# A nanobody against a PadR family regulator

The target was a PadR family transcriptional regulator from an unclassified Nonlabens, possibly a single domain of it: MSNNQLYRGSLTTIILRLLEQEGKMYGYEITQKVKEITGGRMDIKEGALYPSLHKLQTEGHLTVAAEKVENRIRKYYSLTPQGKKQTLTMLSELREYMENMQAITNPKLAF

The starting binder was a nanobody of 126 residues: QVQLVESGGGSVQAGGSLRLSCAASGNTLDFYIVGWFRQAPGKEREGVAALFVGSGTTYYADSVKGRFTVSLDNAKNTVYLQMNSLKPEDTALYYCAATDLLYAFLRGPGGGYDYWGQGTQVTVSA

Structure prediction before any mutation:
Amino acid sequence: MSNNQLYRGSLTTIILRLLEQEGKMYGYEITQKVKEITGGRMDIKEGALYPSLHKLQTEGHLTVAAEKVENRIRKYYSLTPQGKKQTLTMLSELREYMENMQAITNPKLAF
Amino acid sequence: QVQLVESGGGSVQAGGSLRLSCAASGNTLDFYIVGWFRQAPGKEREGVAALFVGSGTTYYADSVKGRFTVSLDNAKNTVYLQMNSLKPEDTALYYCAATDLLYAFLRGPGGGYDYWGQGTQVTVSA
């Protein structure tokens, strides 16, 4: 598996889960939330983020709405019903991966 | 906006039993680990029991092993702690906690718990 394919899969899962959790977000909020979660270690670049958002929208997983905020037009993204279903699938696959890695590396991380 | 709300705490005599519940506002299938912690006055918070959501594997502190059982009902999005043979030293504020699956992946294992309830008091009299 190429690093690009693994990275793309992870970014798609990140976007879907964050939108599921938050309801709607604009692109900067997504990058800031990831930075917050990772203590600043992960900074998603616009060049990776917006193609992924566009792909998810084209595939029918996201919808976008323009809103006027403080004299600016912001595009807010949210999940479609298809996107919510896809999120469950991707999280199930992520859980399997995480549990397999946990069983190999350090089971005491439960606490 | 995940919220965890504990219930089922109270006062009981030594040797008695209590069942704690923890209702999650979100889907517990989005969690990686769910668990129970406790903190007695003047002491550090300690882990009590934990359950991996996918495998169902459980872990217990030595002080409660054989007496406490953690379980999860994903259909009800509720975590339980059955506490039997209670002792005065089990007196504490009990917290439900959960690790977000995505956040654990992004941080790496061992990054702690992301969601915490406000706690429910358990008091065991001699």
């Amino acid at each position: 598996m190429s690093n690009n394919q693994l990275y793309r899969g992870s970014l798609t899962t990140i976007i879907l889960r964050l939108l599921e959790q938050e309801g709607k977000m604009y692109g900067y909020e997504i990058t800031q939330k990831v930075k917050e979660i990772t203590g600043g270690r992960m900074d998603i670049k616009e060049g990776a983020l917006y193609p992924s958002l566009h792909k998810l929208q084209t595939e029918g997983h996201l919808t976008v709405a323009a809103e006027k905020v403080e004299n600016r037009i912001r595009k807010y993204y949210s999940l479609t019903p298809q996107g919510k279903k896809q999120t469950l699938t991707m999280l199930s696959e992520l859980r399997e991966y995480m549990e397999n890695m946990q069983a190999i590396t350090n089971p005491k991380l439960a606490f | 906006q995940v919220q965890l709300v504990e219930s089922g705490g109270g006062s009981v005599q030594a040797g008695g039993s209590l069942r704690l519940s923890c209702a999650a506002s979100g889907n517990t299938l989005d969690f990686y680990i769910v668990g129970w912690f406790r903190q007695a006055p003047g002491k550090e918070r300690e882990g009590v029991a934990a359950l991996f959501v996918g495998s169902g594997t459980t872990y217990y502190a030595d002080s409660v092993k054989g007496r406490f059982t953690v379980s999860l009902d994903n259909a009800k999005n509720t975590v339980y702690l059955q506490m039997n043979s209670l002792k005065p030293e089990d007196t504490a504020l009990y917290y439900c906690a959960a690790t977000d699956l995505l956040y654990a992946f992004l941080r790496g294992p061992g990054g702690g718990y992301d969601y915490w309830g406000q706690g429910t008091q358990v008091t065991v009299s001699a």

The site was mostly helical. The binder's CDR3 loop covered a largely nonpolar surface that included target I14, I37, L94, Y97 and M98, with R17 and Q21 at its edge. CDR2 met the target around E99 and Q102, and the framework touched target F111. Nothing was measured in the laboratory: every structure and every effect was computed.

Numbering is sequential along each chain and follows no antibody scheme. All mutations were in the binder, and each step was compared with the baseline, the best design up to that point.

## CDR3 and CDR2 along the target's 90s helix

Step 1 combined L to E at position 101 with G to W at position 110, both in CDR3. As a result, much predicted affinity was lost. Binder L101 had nestled against target L91, L94, R95 and M98, whereas G110 had no steady contact. The variant could not be placed reliably. Burying a carboxylate in that greasy patch may have been costly, though the bulky tryptophan could also have been responsible.

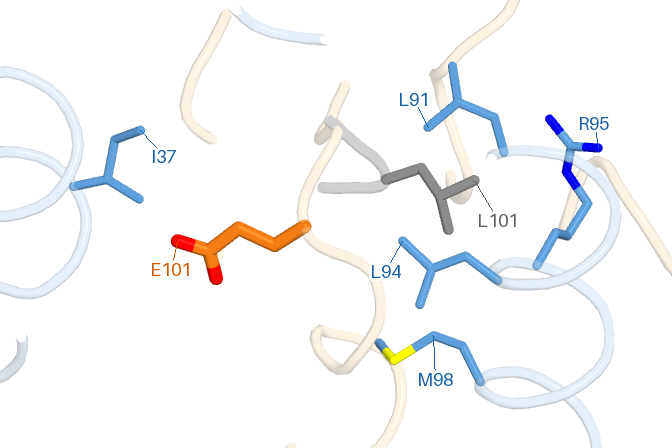
L to E at position 101, overlaid on the earlier pose near target L91, L94, R95 and M98, with the old side chain gray, the new one orange and target residues blue. In every panel, a dashed line is a polar contact in that particular model; the description keeps to bonds found in a majority of the models.

Step 2 changed CDR2: V to A at position 53, T to R at position 57 and T to P at position 58. For binding, the set was predicted to be beneficial, and it became the baseline. Binder V53 had only grazed target R95, and neither threonine had a steady partner. A53 and P58 made no steady contact, but the long R57 side chain hydrogen-bonded to target N100.

The pose also shifted. Binder F31 settled against target L88 and L91 and binder N27 bonded to target Q21, while binder D30 lost its salt bridge to target R17. The gain could not be assigned to any one mutation.

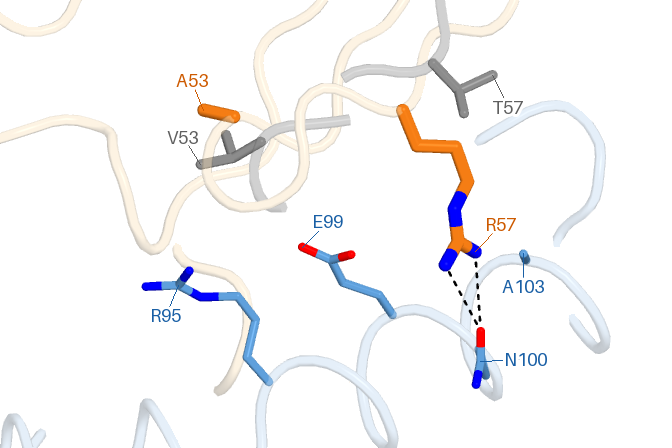
T to R at position 57 and V to A at position 53, with target R95, E99 and N100.

## CDR1 and the body of CDR3

In step 3, F to L at position 31, L to P at position 101 and Y to I at position 103 yielded a binder predicted to grip far less firmly than the baseline. Binder F31, in CDR1, had lain across target L88, L91, S92 and R95. Binder L101 had touched target R95, M98 and E99, while Y103 had met target L18, Q21 and I37 and hydrogen-bonded to E22. No dependable pose emerged; proline may have distorted the loop.

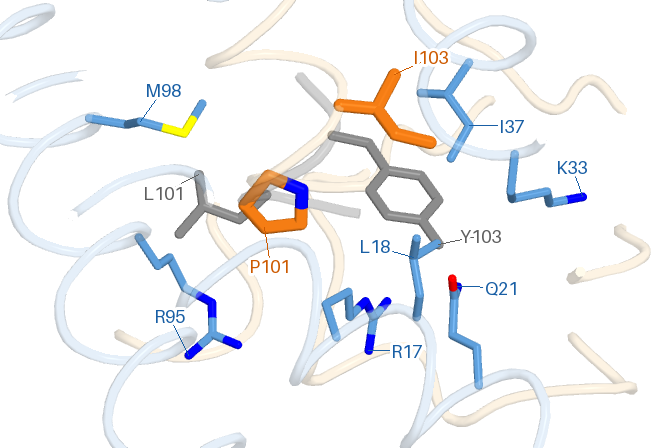
Y to I at position 103 and L to P at position 101, with target L18, Q21, I37, R95 and M98.

In the step 4 variant, with F to I at position 105 and R to L at position 107, the computed hold was much weaker. Binder F105 had touched target Y97, M98 and M101, but isoleucine reached only M98. Binder L107 kept the backbone hydrogen bond to target R41 and added contact with I37 and T38. That extra packing apparently did not replace what the aromatic ring or the arginine had supplied.

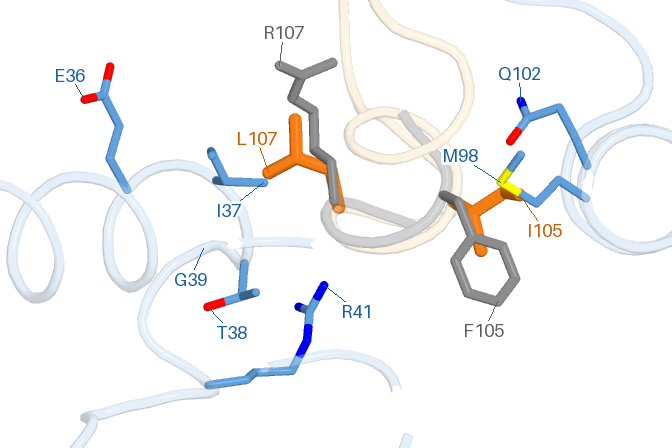
F to I at position 105 and R to L at position 107, with target I37, T38, R41 and M98.

For step 5, F to E at position 31 with D to Y at position 100, predicted binding was far lower. Binder E31 traded the ring's broad packing for a salt bridge to target R95. Binder Y100 leaned on target R17 and L91, but gave up the aspartate's salt bridge to R17 and hydrogen bond to Q21. The new ion pair, perhaps weakened by exposure to water, seemed a poor exchange.

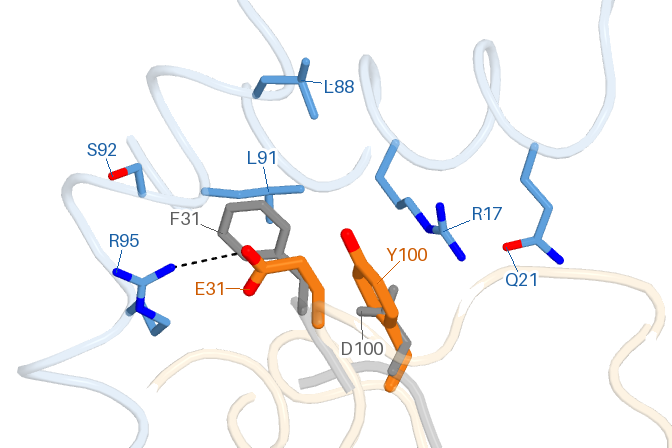
F to E at position 31 and D to Y at position 100, with target R17, Q21, L91 and R95.

## The CDR2 turn and the tip of CDR3

Step 6 brought G to L at position 54, L to D at position 106 and G to Y at position 110. As a result, predicted affinity fell steeply. Binder G54 had skimmed target R95 and E99, G110 had skimmed target N106, and L106 had rested on target I14. The pose became uncertain. Replacing the glycines may have crowded the loops, and aspartate was a poor chemical match for isoleucine.

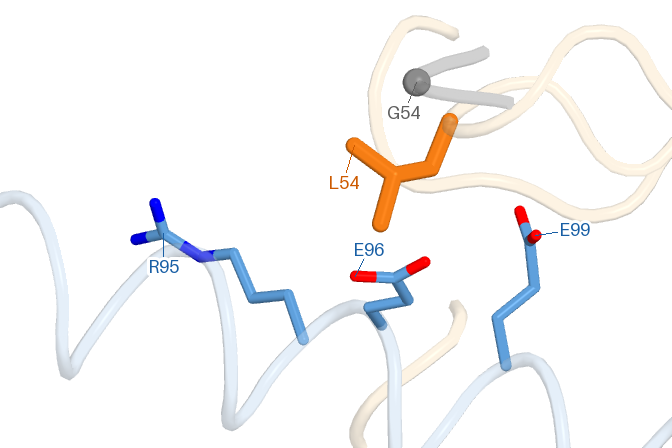
G to L at position 54, with target R95, E96 and E99.

For binding, step 7's F to G at position 52 and R to D at position 107 were predicted to be very harmful. Binder F52 had lain against target E99, Q102 and L109, and R107 had made its backbone bond to target R41. No credible complex was obtained. Glycine removed an entire packing surface, and the charge reversal may have compounded that loss.

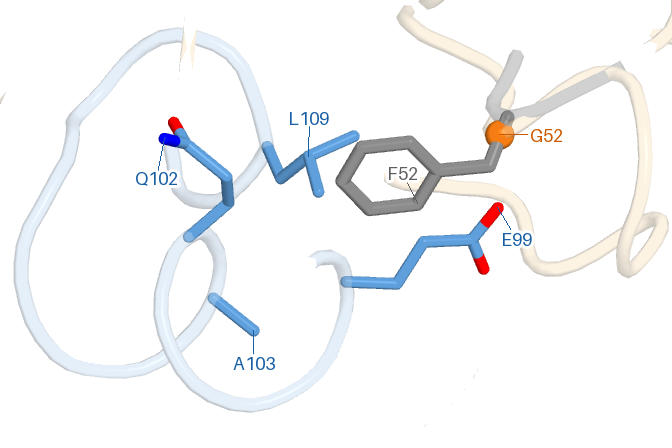
F to G at position 52, with target E99, Q102 and L109.

## The edge around target R17 and Q21

In step 8, D to K at position 100, Y to R at position 103 and G to H at position 111 gave a binder expected to grip far less firmly. Binder D100 had paired with target R17, Y103 had lain by target Q21 and I37, and G111 had brushed target A110. The variant found no reliable position, possibly because the new positive charges were repelled by R17.

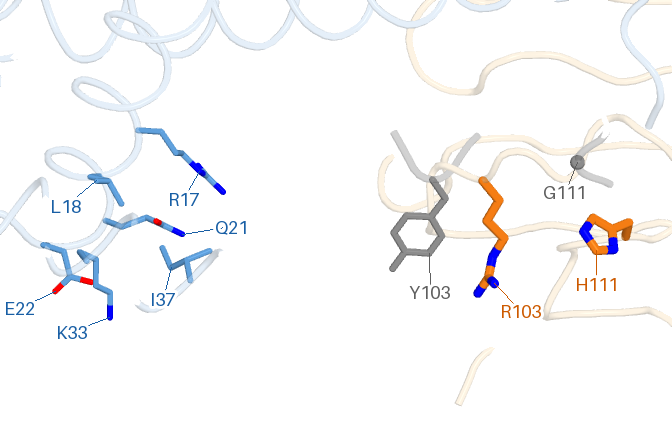
Y to R at position 103 and G to H at position 111, with target R17, Q21, E22 and I37.

With step 9's N to I at position 27, F to L at position 31 and Y to D at position 103, the modelled hold was much weaker. Isoleucine could not repeat the hydrogen bond from binder N27 to target Q21, and leucine offered less surface than F31. Binder D103 may also have been repelled by target E22, the tyrosine's former partner. Without a trustworthy pose, these remained conjectures.

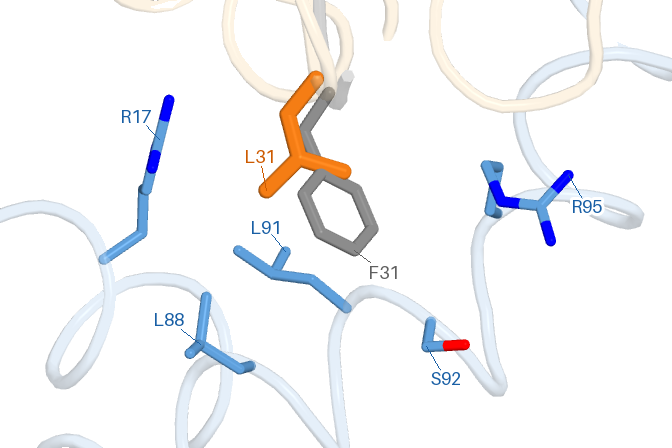
F to L at position 31, with target L88, L91, S92 and R95.

## Packing against target I14, M98 and L109

For step 10, Y to N at position 59 with L to F at position 106, predicted binding was far lower. Binder Y59, in CDR2, had rested on target L109, whereas asparagine only brushed P107 and L109. Binder F106 kept target I14 and added S10, but the bond from binder Y103 to target E22 disappeared. The larger ring may have nudged CDR3 just as CDR2 lost support.

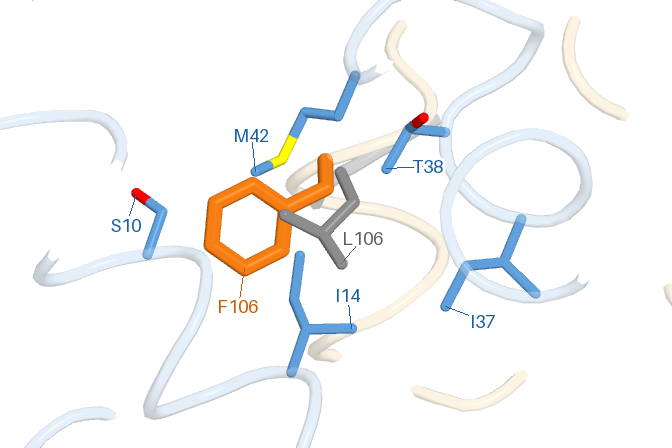
L to F at position 106, with target S10, I14 and I37.

Step 11 made F to Y at position 31, Y to F at position 59 and L to F at position 101. As a result, predicted affinity dropped sharply. Binder Y31 kept its packing and added a hydrogen bond to target R95, and F59 stayed on target L109. Binder F101 lost target R95, and F105 lost target Y97. These modest changes did not readily explain so large a fall.

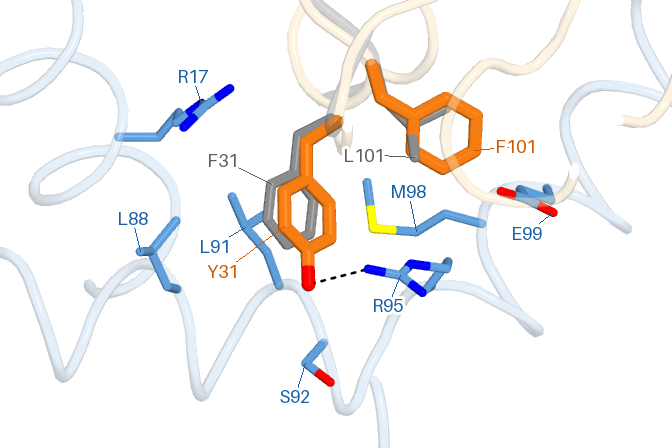
F to Y at position 31 and L to F at position 101, with target L91, R95, M98 and E99.

For binding, step 12's D to F at position 100 and L to D at position 106 were computed to be severely harmful. The pair removed the charge facing target R17 and put one where leucine had met target I14. No convincing pose resulted, plausibly because both positions now mismatched their partners.

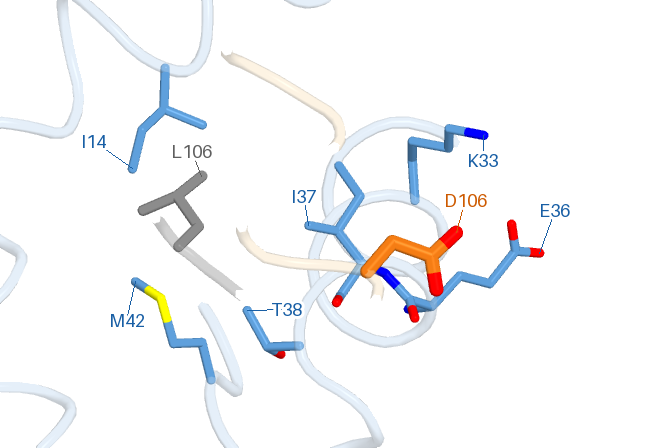
L to D at position 106, overlaid on the earlier pose near target I14, I37 and M42.

In step 13, L to A at position 101, L to Y at position 106 and G to S at position 111 yielded a binder predicted to grip much less firmly. Its placement was unresolved. Alanine probably left a gap over target M98, tyrosine may have been too large beside target I14, and serine may have stiffened the loop near target A110.

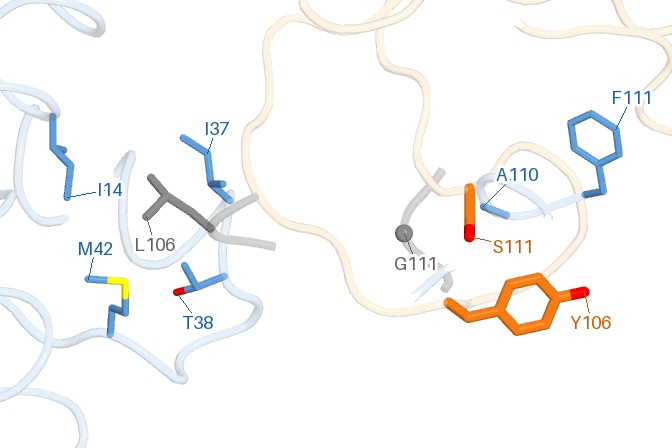
L to Y at position 106 and G to S at position 111, overlaid on the earlier pose near target I14, I37 and A110.

## Along the length of CDR3

In the step 14 variant, with D to N at position 100, Y to G at position 103 and L to F at position 106, the predicted hold was far weaker. None of the new residues kept a steady contact, so their links to target R17, Q21, I37 and I14 vanished. Binder D30 instead formed a salt bridge with target R95, suggesting that the binder had slipped.

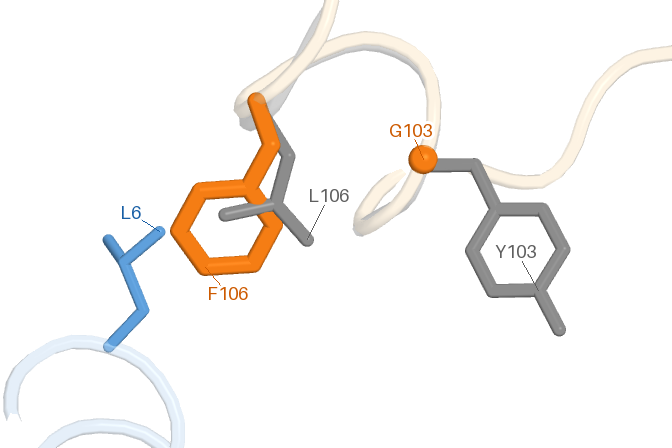
L to F at position 106 and Y to G at position 103, with the old binder overlaid on the new pose and target L6 drawn.

For step 15, L to F at position 102 with R to I at position 107, computed binding was much lower. Binder L102 had touched target T13, I14, R17 and M98. Phenylalanine left T13 and I14 and reached L91, perhaps being too broad for the leucine's niche. Binder I107 kept the backbone bond to target R41 and touched I37.

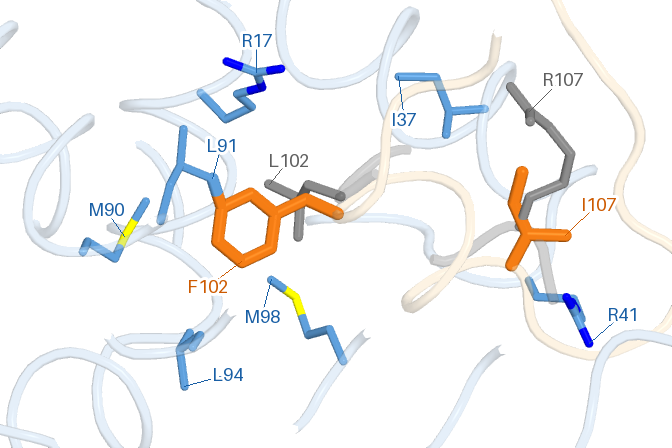
L to F at position 102 and R to I at position 107, with target R17, I37, R41, L91 and M98.

Step 16 paired F to T at position 105 with R to E at position 107. As a result, much of the expected affinity was lost, and the pose was indeterminate. Threonine was probably too small and polar to replace the ring against target Y97, M98 and M101, while glutamate put a negative charge near target R41's backbone.

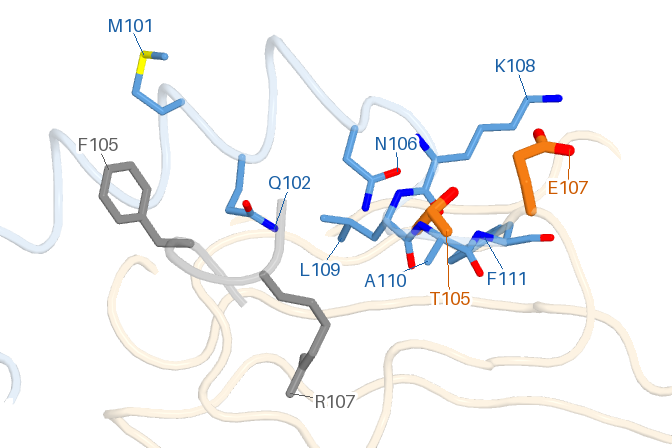
F to T at position 105 and R to E at position 107, overlaid on the earlier pose near target M101, Q102 and N106.

For binding, step 17's T to V at position 99 and Y to N at position 103 were predicted to be beneficial, and the variant became the baseline. Neither residue at binder position 99 had a steady contact. Binder N103 kept target I37 but released L18, Q21 and E22. Meanwhile, binder F52 gained target R95 and M98, and the backbone of A53 bonded to R95. The pair may have let CDR2 seat more closely, and the tyrosine was dispensable in this setting.

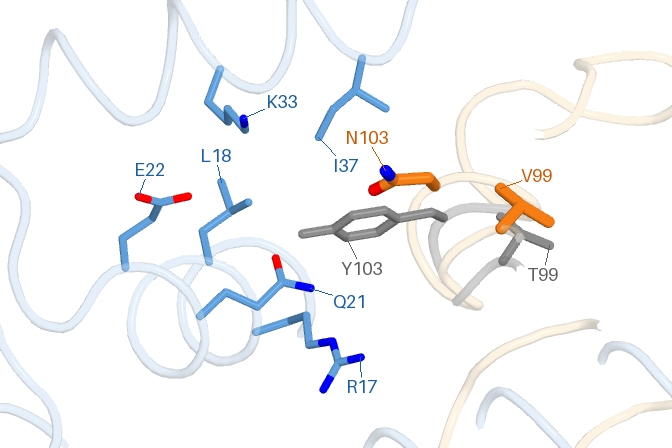
Y to N at position 103 and T to V at position 99, with target L18, Q21, E22 and I37.

## The complex and its requirements

The best design carried A53, R57 and P58 from step 2 and V99 and N103 from step 17. It was predicted to bind far better than the start, with a confidently modelled interface.

Its sequence was: QVQLVESGGGSVQAGGSLRLSCAASGNTLDFYIVGWFRQAPGKEREGVAALFAGSGRPYYADSVKGRFTVSLDNAKNTVYLQMNSLKPEDTALYYCAAVDLLNAFLRGPGGGYDYWGQGTQVTVSA

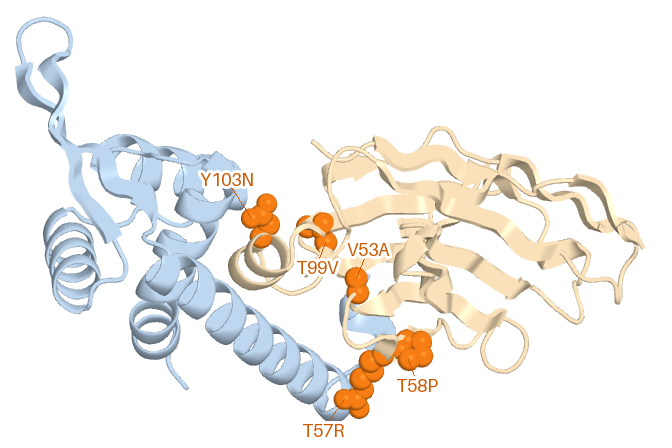
The whole final complex, with the target pale blue, the binder pale orange and side chains that differ from the start as orange spheres.

Because mutations always came in groups, preferences at single positions remained inferences. The predictions favored a nonpolar CDR3 core: binder L101 and an aromatic F105 against target L94 and M98, with L102 and L106 against target I14. Aromatic F31, F52 and Y59 flanked it, together covering the target from L91 to Q102. At the edge, they favored an acidic D100 facing target R17 and Q21, and arginine at 107 beside target I37.

The predicted gains came from varying peripheral positions in CDR2 and CDR3 while leaving that core intact. Position 103 accepted a small, neutral amide alongside V99, although other replacements there appeared only in losing combinations. The predictions argued against charging or resizing the core leucines, shrinking the aromatics at 31, 52, 59 and 105, removing the charges at 100 and 107, and adding side chains to the glycines at 54, 110 and 111.